Biochemist: The target is a fucolectin tachylectin-4 pentraxin-1 domain-containing protein from Alphaproteobacteria, possibly a single domain of it: MLFKTLISAALLSVATLVPAQALPAINQALTGTASQSSTYGGQPAASQADHAIDGNTSGVWSTNNPSNSLNHTGFEMNAWWEVDLGAMIAIDDIVIWNRTDCCVNRLNNFSVFLDGALIGAYNQQNGPTPSWSLNNVGQTGQVVRVQLNDRDYLHLAEVQVFGTVAAVPAPGALGLMGLGLMGLGLVARRRRP

The starting design is an 85-residue minibinder: SGGFMDPRELQDFLEAAEQQIAHATGALGRRAKAILAELRRLQRQRARDNAAGRNTDATNDELLRLTKELLRVARAIALEAMRQQ

Structural biologist: All the structures and binding outcomes we discuss are computed predictions, and none is an experimental measurement.

Biochemist: Does changing the binder's Ala16 to Leu give better affinity than our reference, the starting design?

Structural biologist: No, predicted affinity is far poorer. Ala16, in helix 1, rests against target Pro24, whereas the leucine variant has no reliable pose. The branched side chain probably needs more room than this spot offers.

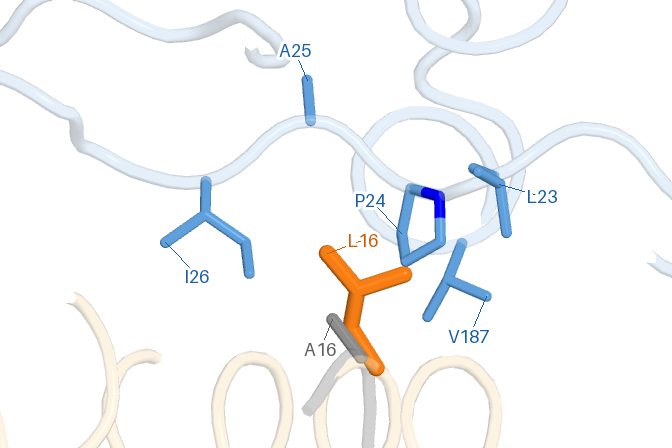
Ala16 to Leu overlaid on the reference pose, with the old side chain gray, the new one orange, and target residues including Pro24 and Ile26 blue. Throughout, dashed lines are the polar contacts of just the one model drawn; the text follows the consensus of the predictions, so the two can differ.

Biochemist: Is the Phe13 to Val variant worse at binding than the reference?

Structural biologist: Yes, it is predicted to be worse. Phe13, also in helix 1, lies against target Ile26, which valine hardly reaches. The pose shifts and binder Met82 picks up target Pro169, apparently too little to make up for the lost hydrophobic contact.

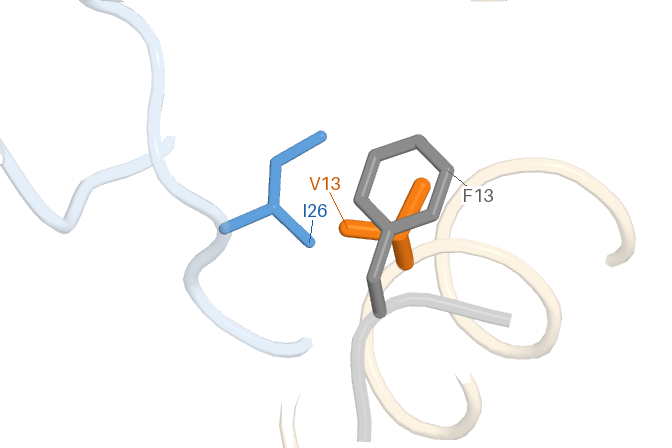
Phe13 to Val beside target Ile26.

Biochemist: Would Arg75 to His make a stronger or a weaker candidate?

Structural biologist: Much weaker, the prediction suggests. From helix 3, Arg75 hydrogen-bonds to the backbone of target Gln28 and Leu85, and to the side chains of target Gln28 and Thr31. Histidine is shorter and probably cannot span these partners, and no convincing complex emerges.

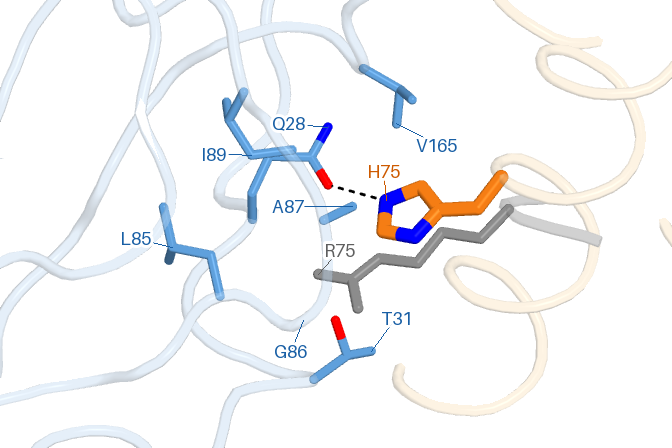
Arg75 to His with target Gln28, Thr31 and Leu85.

Biochemist: Any binding penalty from Arg75 to Pro?

Structural biologist: Yes, a large predicted penalty, and the binder's placement becomes uncertain. Proline cannot donate any of arginine's hydrogen bonds, and it may also distort helix 3.

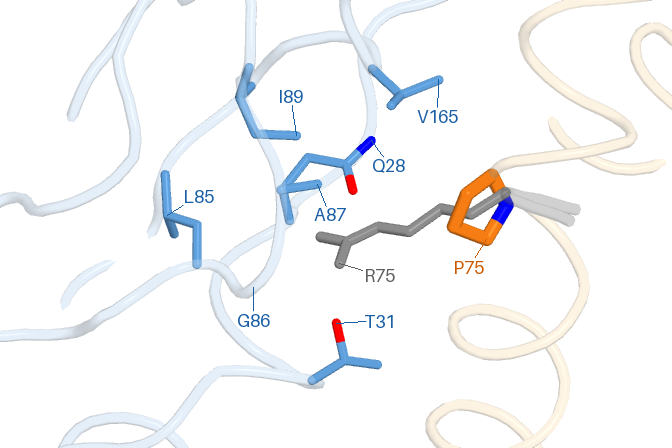
Arg75 to Pro overlaid on the reference pose near target Gln28, Thr31 and Leu85.

Biochemist: What does Ala16 to Tyr do to binding?

Structural biologist: It greatly weakens predicted binding, leaving no dependable pose. A phenolic ring presumably cannot fit where alanine's methyl group meets target Pro24.

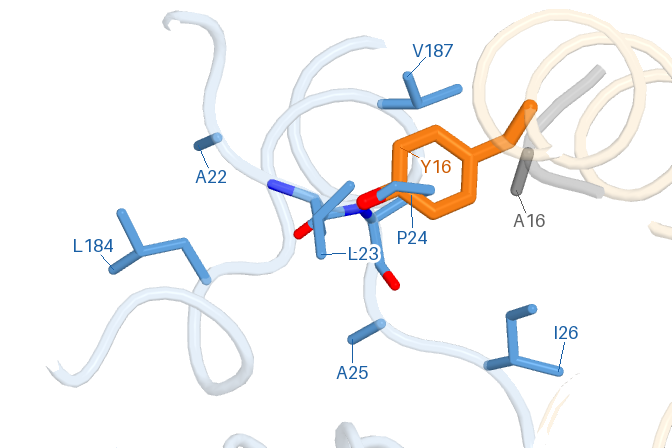
Ala16 to Tyr overlaid on the reference pose near target Leu23, Pro24 and Ile26.

Biochemist: Does Asp12 to Thr improve affinity over the reference?

Structural biologist: No, computed affinity is about equal. Neither residue keeps a consistent target contact from this helix 1 position, which may be why removing the charge matters little. Asp12 stays.

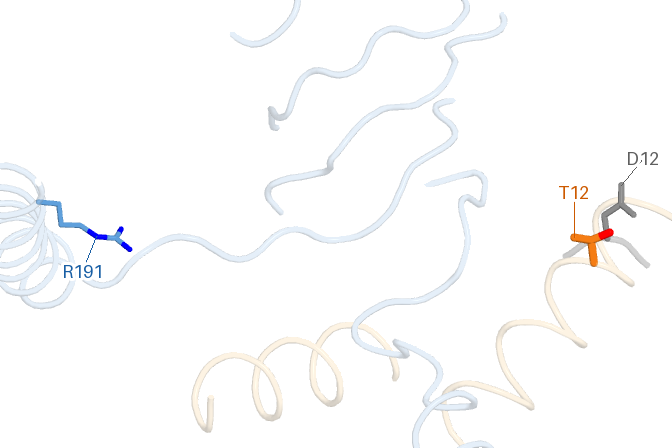
Asp12 to Thr with target Arg191.

Biochemist: Does the Ala16 to Phe variant bind less well than the reference?

Structural biologist: Yes, far less well in the prediction. Alanine's fit against target Pro24 again gives way to an uncertain pose. Leucine, tyrosine and phenylalanine all fare alike, so bulk looks like the shared problem.

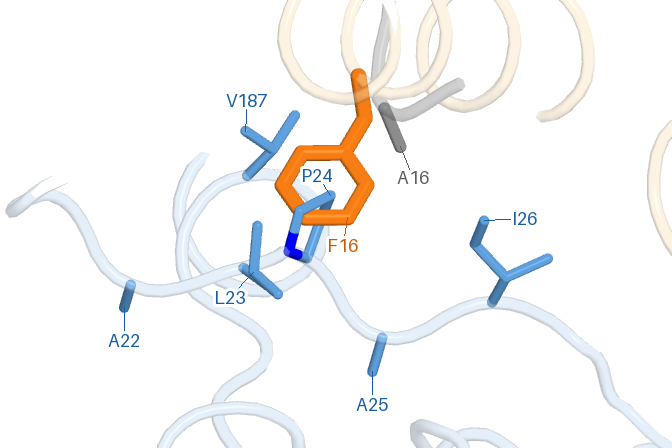
Ala16 to Phe overlaid on the reference pose near target Leu23, Pro24 and Ile26.

Biochemist: Is Leu71 to Trp a stronger or a weaker candidate?

Structural biologist: It is expected to be much weaker. Leu71, in helix 3, nestles against target Ile26 and Thr31, but with tryptophan the binder cannot be placed reliably. Both are hydrophobic, so I suspect the indole's size and shape.

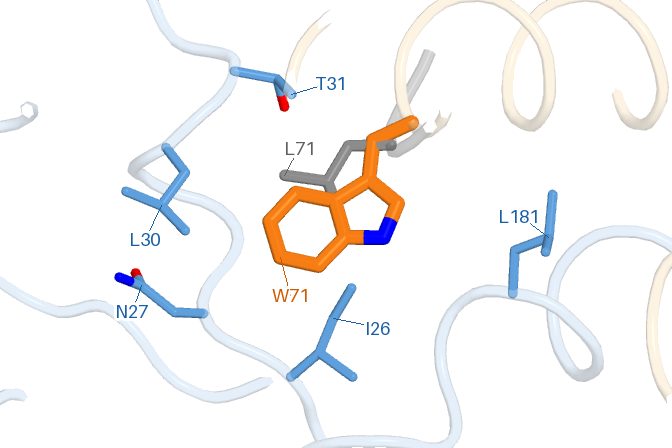
Leu71 to Trp with target Ile26, Leu30 and Thr31.

Biochemist: Does Glu9 to Gln carry a binding penalty?

Structural biologist: None; it brings a large predicted bonus. Glu9, in helix 1, only grazes target Gln160, while Gln9 hydrogen-bonds to target Thr57. A neutral amide can donate as well as accept hydrogen bonds, and may be easier to bury here than a carboxylate.

The pose also shifts. Binder Gln20 gains packing against target Pro24, binder Gly3 loses its hydrogen bonds to target Thr57, and binder Phe13 loses its packing against target Ile26. The new bond may therefore be only part of the benefit. This variant becomes the reference.

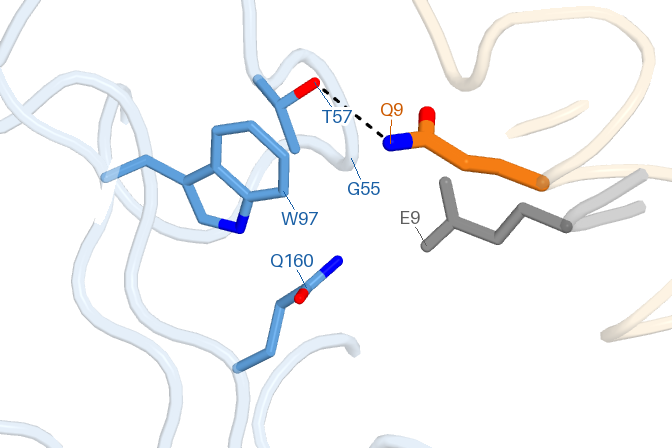
Glu9 to Gln with target Thr57 and Gln160.

Biochemist: How does Met5 to Arg affect binding?

Structural biologist: It sharply weakens modelled binding. Met5, in the N-terminal loop, shares a backbone-to-backbone hydrogen bond with target Gly55. Arginine loses that and merely brushes target Asn68. Binder Phe4 gains contact with target Leu30, but Gln9's bond to target Thr57 disappears. A side-chain replacement can apparently unsettle a loop that binds through its backbone.

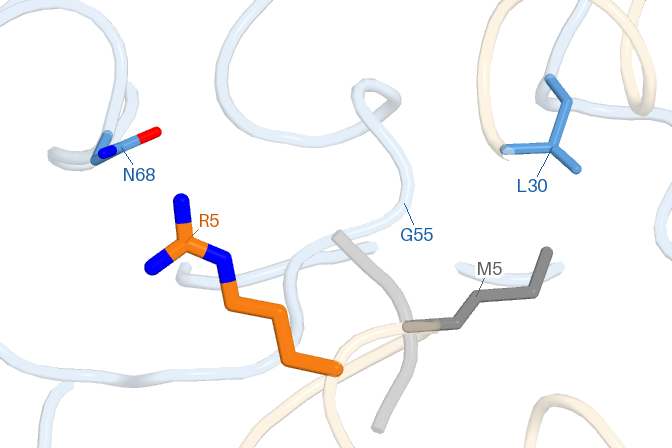
Met5 to Arg with target Leu30, Gly55 and Asn68.

Biochemist: Does Gln20 to Asn give better affinity than the reference has?

Structural biologist: Yes, better predicted affinity. Gln20, in helix 1, lies against target Pro24 and hydrogen-bonds to its backbone. Asparagine keeps the bond and packs against target Leu23 instead. Being one methylene shorter, it may fit this loop more neatly. Asn20 joins Gln9 in the reference.

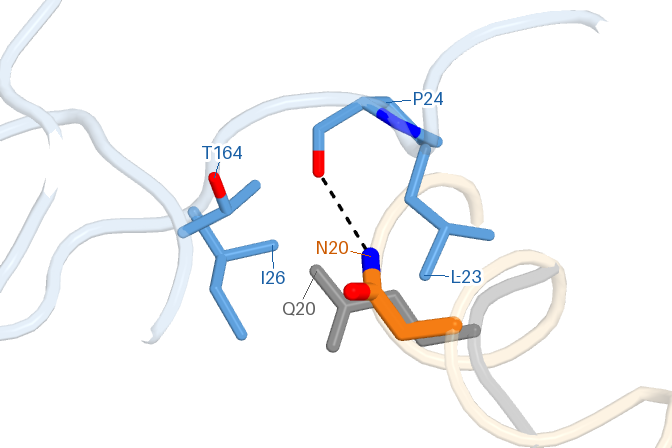
Gln20 to Asn with target Leu23 and Pro24.

Biochemist: Is Leu64 to Lys worse for binding?

Structural biologist: No, it is predicted to be equivalent. Leu64, in helix 3, sits against target Asp54, while lysine makes only glancing contact. Despite the opposite charges, no salt bridge appears, and the reference keeps leucine.

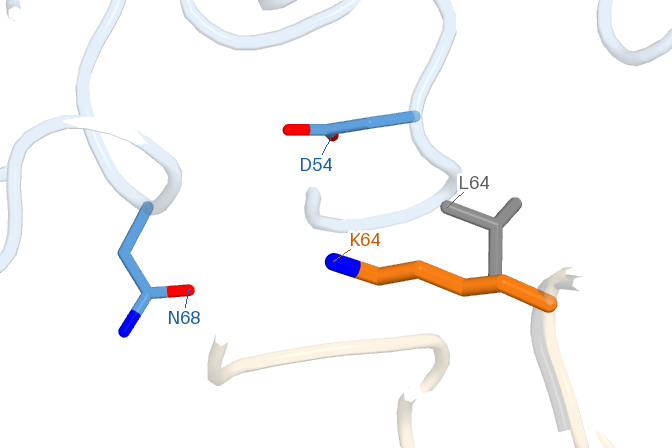
Leu64 to Lys with target Asp54 and Asn68.

Biochemist: Would Met82 to Tyr be a stronger or a weaker binder?

Structural biologist: Neither, by prediction. Met82, near the end of helix 3, lies along target Val165, Ala166 and Ala167. Tyrosine keeps both alanine contacts and hydrogen-bonds to that valine's backbone, while binder Gly2 gains a backbone hydrogen bond to target Asn56. The contacts don't explain why these additions bring no gain. Met82 stays.

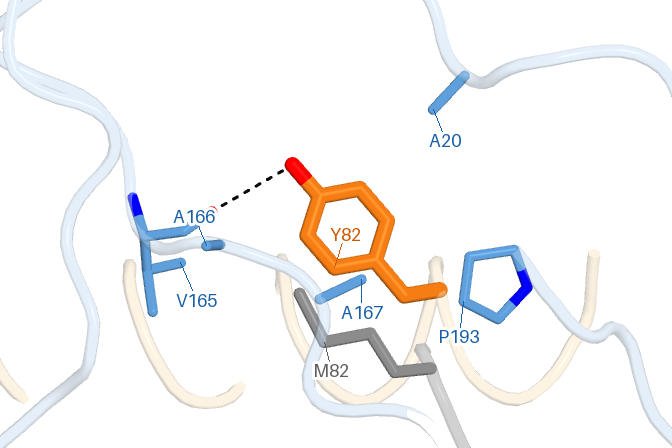
Met82 to Tyr with target Val165, Ala166 and Ala167.

Biochemist: Is there a binding cost to Phe4 to Trp?

Structural biologist: Yes, there is a predicted cost. Phe4, in the N-terminal loop, rests on target Gly55. Tryptophan instead lies against target Asn56 and forms a backbone hydrogen bond to it, while binder Gln9 loses its bond to target Thr57. That loss, also seen with Arg5, may outweigh the new contacts.

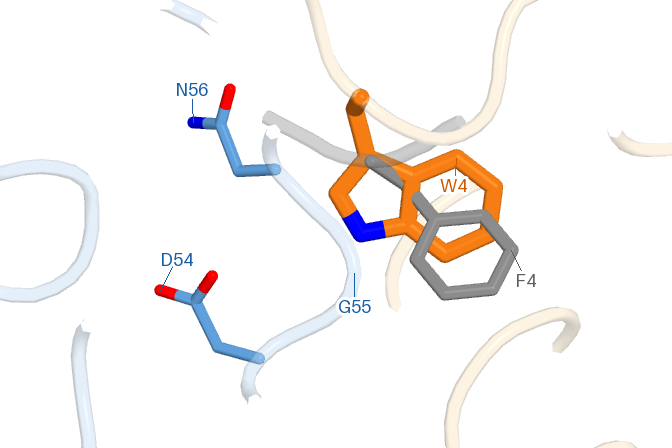
Phe4 to Trp with target Asp54, Gly55 and Asn56.

Biochemist: What happens to binding with Arg72 to Thr?

Structural biologist: Nothing notable; computed binding holds steady. Either side chain only skims target Thr31 from helix 3, suggesting a peripheral position. This step leaves the reference unchanged.

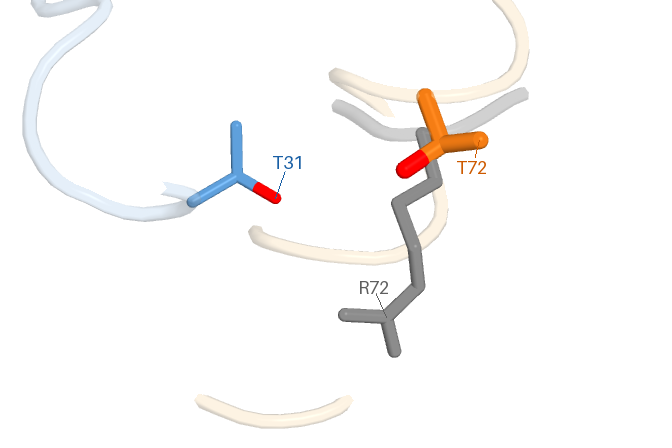
Arg72 to Thr beside target Thr31.

Biochemist: Does Gln9 to Leu raise affinity above the reference's?

Structural biologist: No, expected affinity is poorer. Leucine's side chain cannot form glutamine's hydrogen bond to target Thr57, and makes only faint contact with it and target Gln160. Binder Leu71 also trades target Leu30 for Gln28. Since leucine is neutral too, glutamine's advantage seems to involve its polar amide as well as its lack of charge.

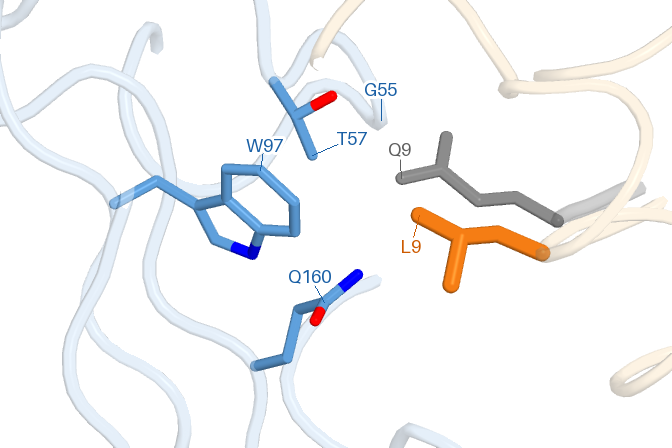
Gln9 to Leu with target Thr57 and Gln160.

Biochemist: Would Met82 to Gln strengthen or weaken the candidate?

Structural biologist: Neither; the two look equivalent as modelled. Of methionine's contacts with target Val165, Ala166 and Ala167, glutamine retains only Ala167. Together with the tyrosine step, this suggests a tolerant position. The reference keeps methionine.

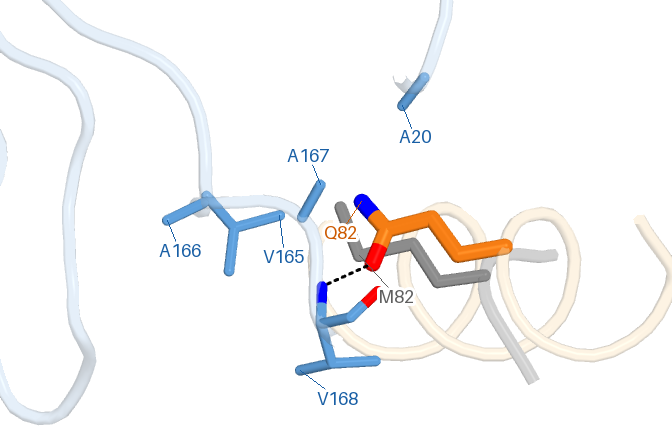
Met82 to Gln with target Val165, Ala166 and Ala167.

Biochemist: Any binding penalty from Thr67 to Lys?

Structural biologist: Yes, a heavy one is predicted. Thr67, in helix 3, scarcely meets target Leu30. Lysine hydrogen-bonds to the backbone of target Asn136 and Val137, but with the binder in a different pose. The original interface may be unable to house a long, charged side chain here, and Thr67 stays.

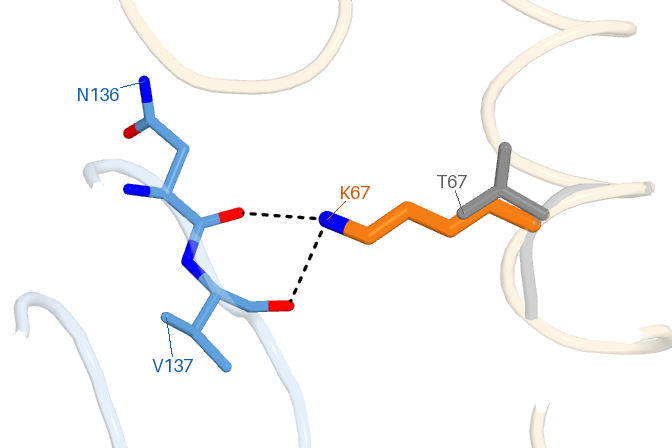
Thr67 to Lys near target Asn136 and Val137, with the reference binder overlaid on the variant's pose.

Biochemist: Which design is best overall?

Structural biologist: The one carrying Glu9 to Gln and Gln20 to Asn, which has a confidently modelled interface and is predicted to bind far better than the start: SGGFMDPRQLQDFLEAAEQNIAHATGALGRRAKAILAELRRLQRQRARDNAAGRNTDATNDELLRLTKELLRVARAIALEAMRQQ

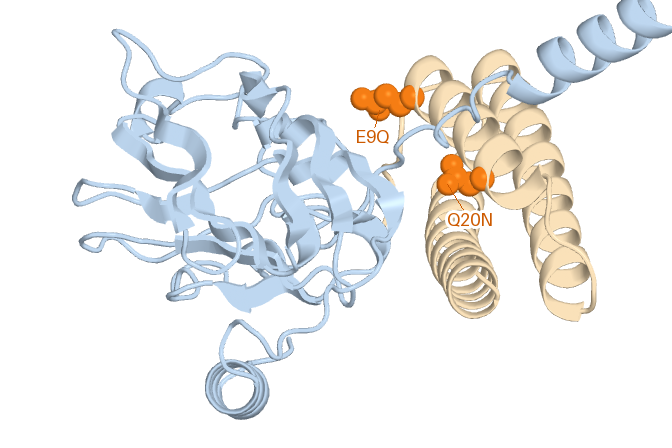
The whole final complex, with the target pale blue, the binder pale orange, and the side chains from Glu9 to Gln and Gln20 to Asn as orange spheres.

Biochemist: So what does this target want from a binder?

Structural biologist: On helix 1, the predictions favor two neutral amides: Gln9 to hydrogen-bond with target Thr57, and Asn20 to meet target Leu23 and the backbone of Pro24. Between them, they favor little Ala16 against that proline. On helix 3, they favor Leu71 against target Ile26, Leu30 and Thr31, and the long reach of Arg75 for hydrogen bonds to target Gln28 and Leu85. In the N-terminal loop, they favor keeping Phe4 and Met5 at target Gly55. Phenylalanine also beats valine at binder position 13, though that comparison comes from the starting pose.

Binder positions 12, 64, 72 and 82 tolerate the replacements tried, without predicted gain. The predictions argue against bulk at 16, tryptophan at 4 or 71, glutamate or leucine at 9, long positive side chains at 5 or 67, and giving up Arg75. They also suggest that a new hydrogen bond is a poor trade when it displaces the pose or the bond to target Thr57.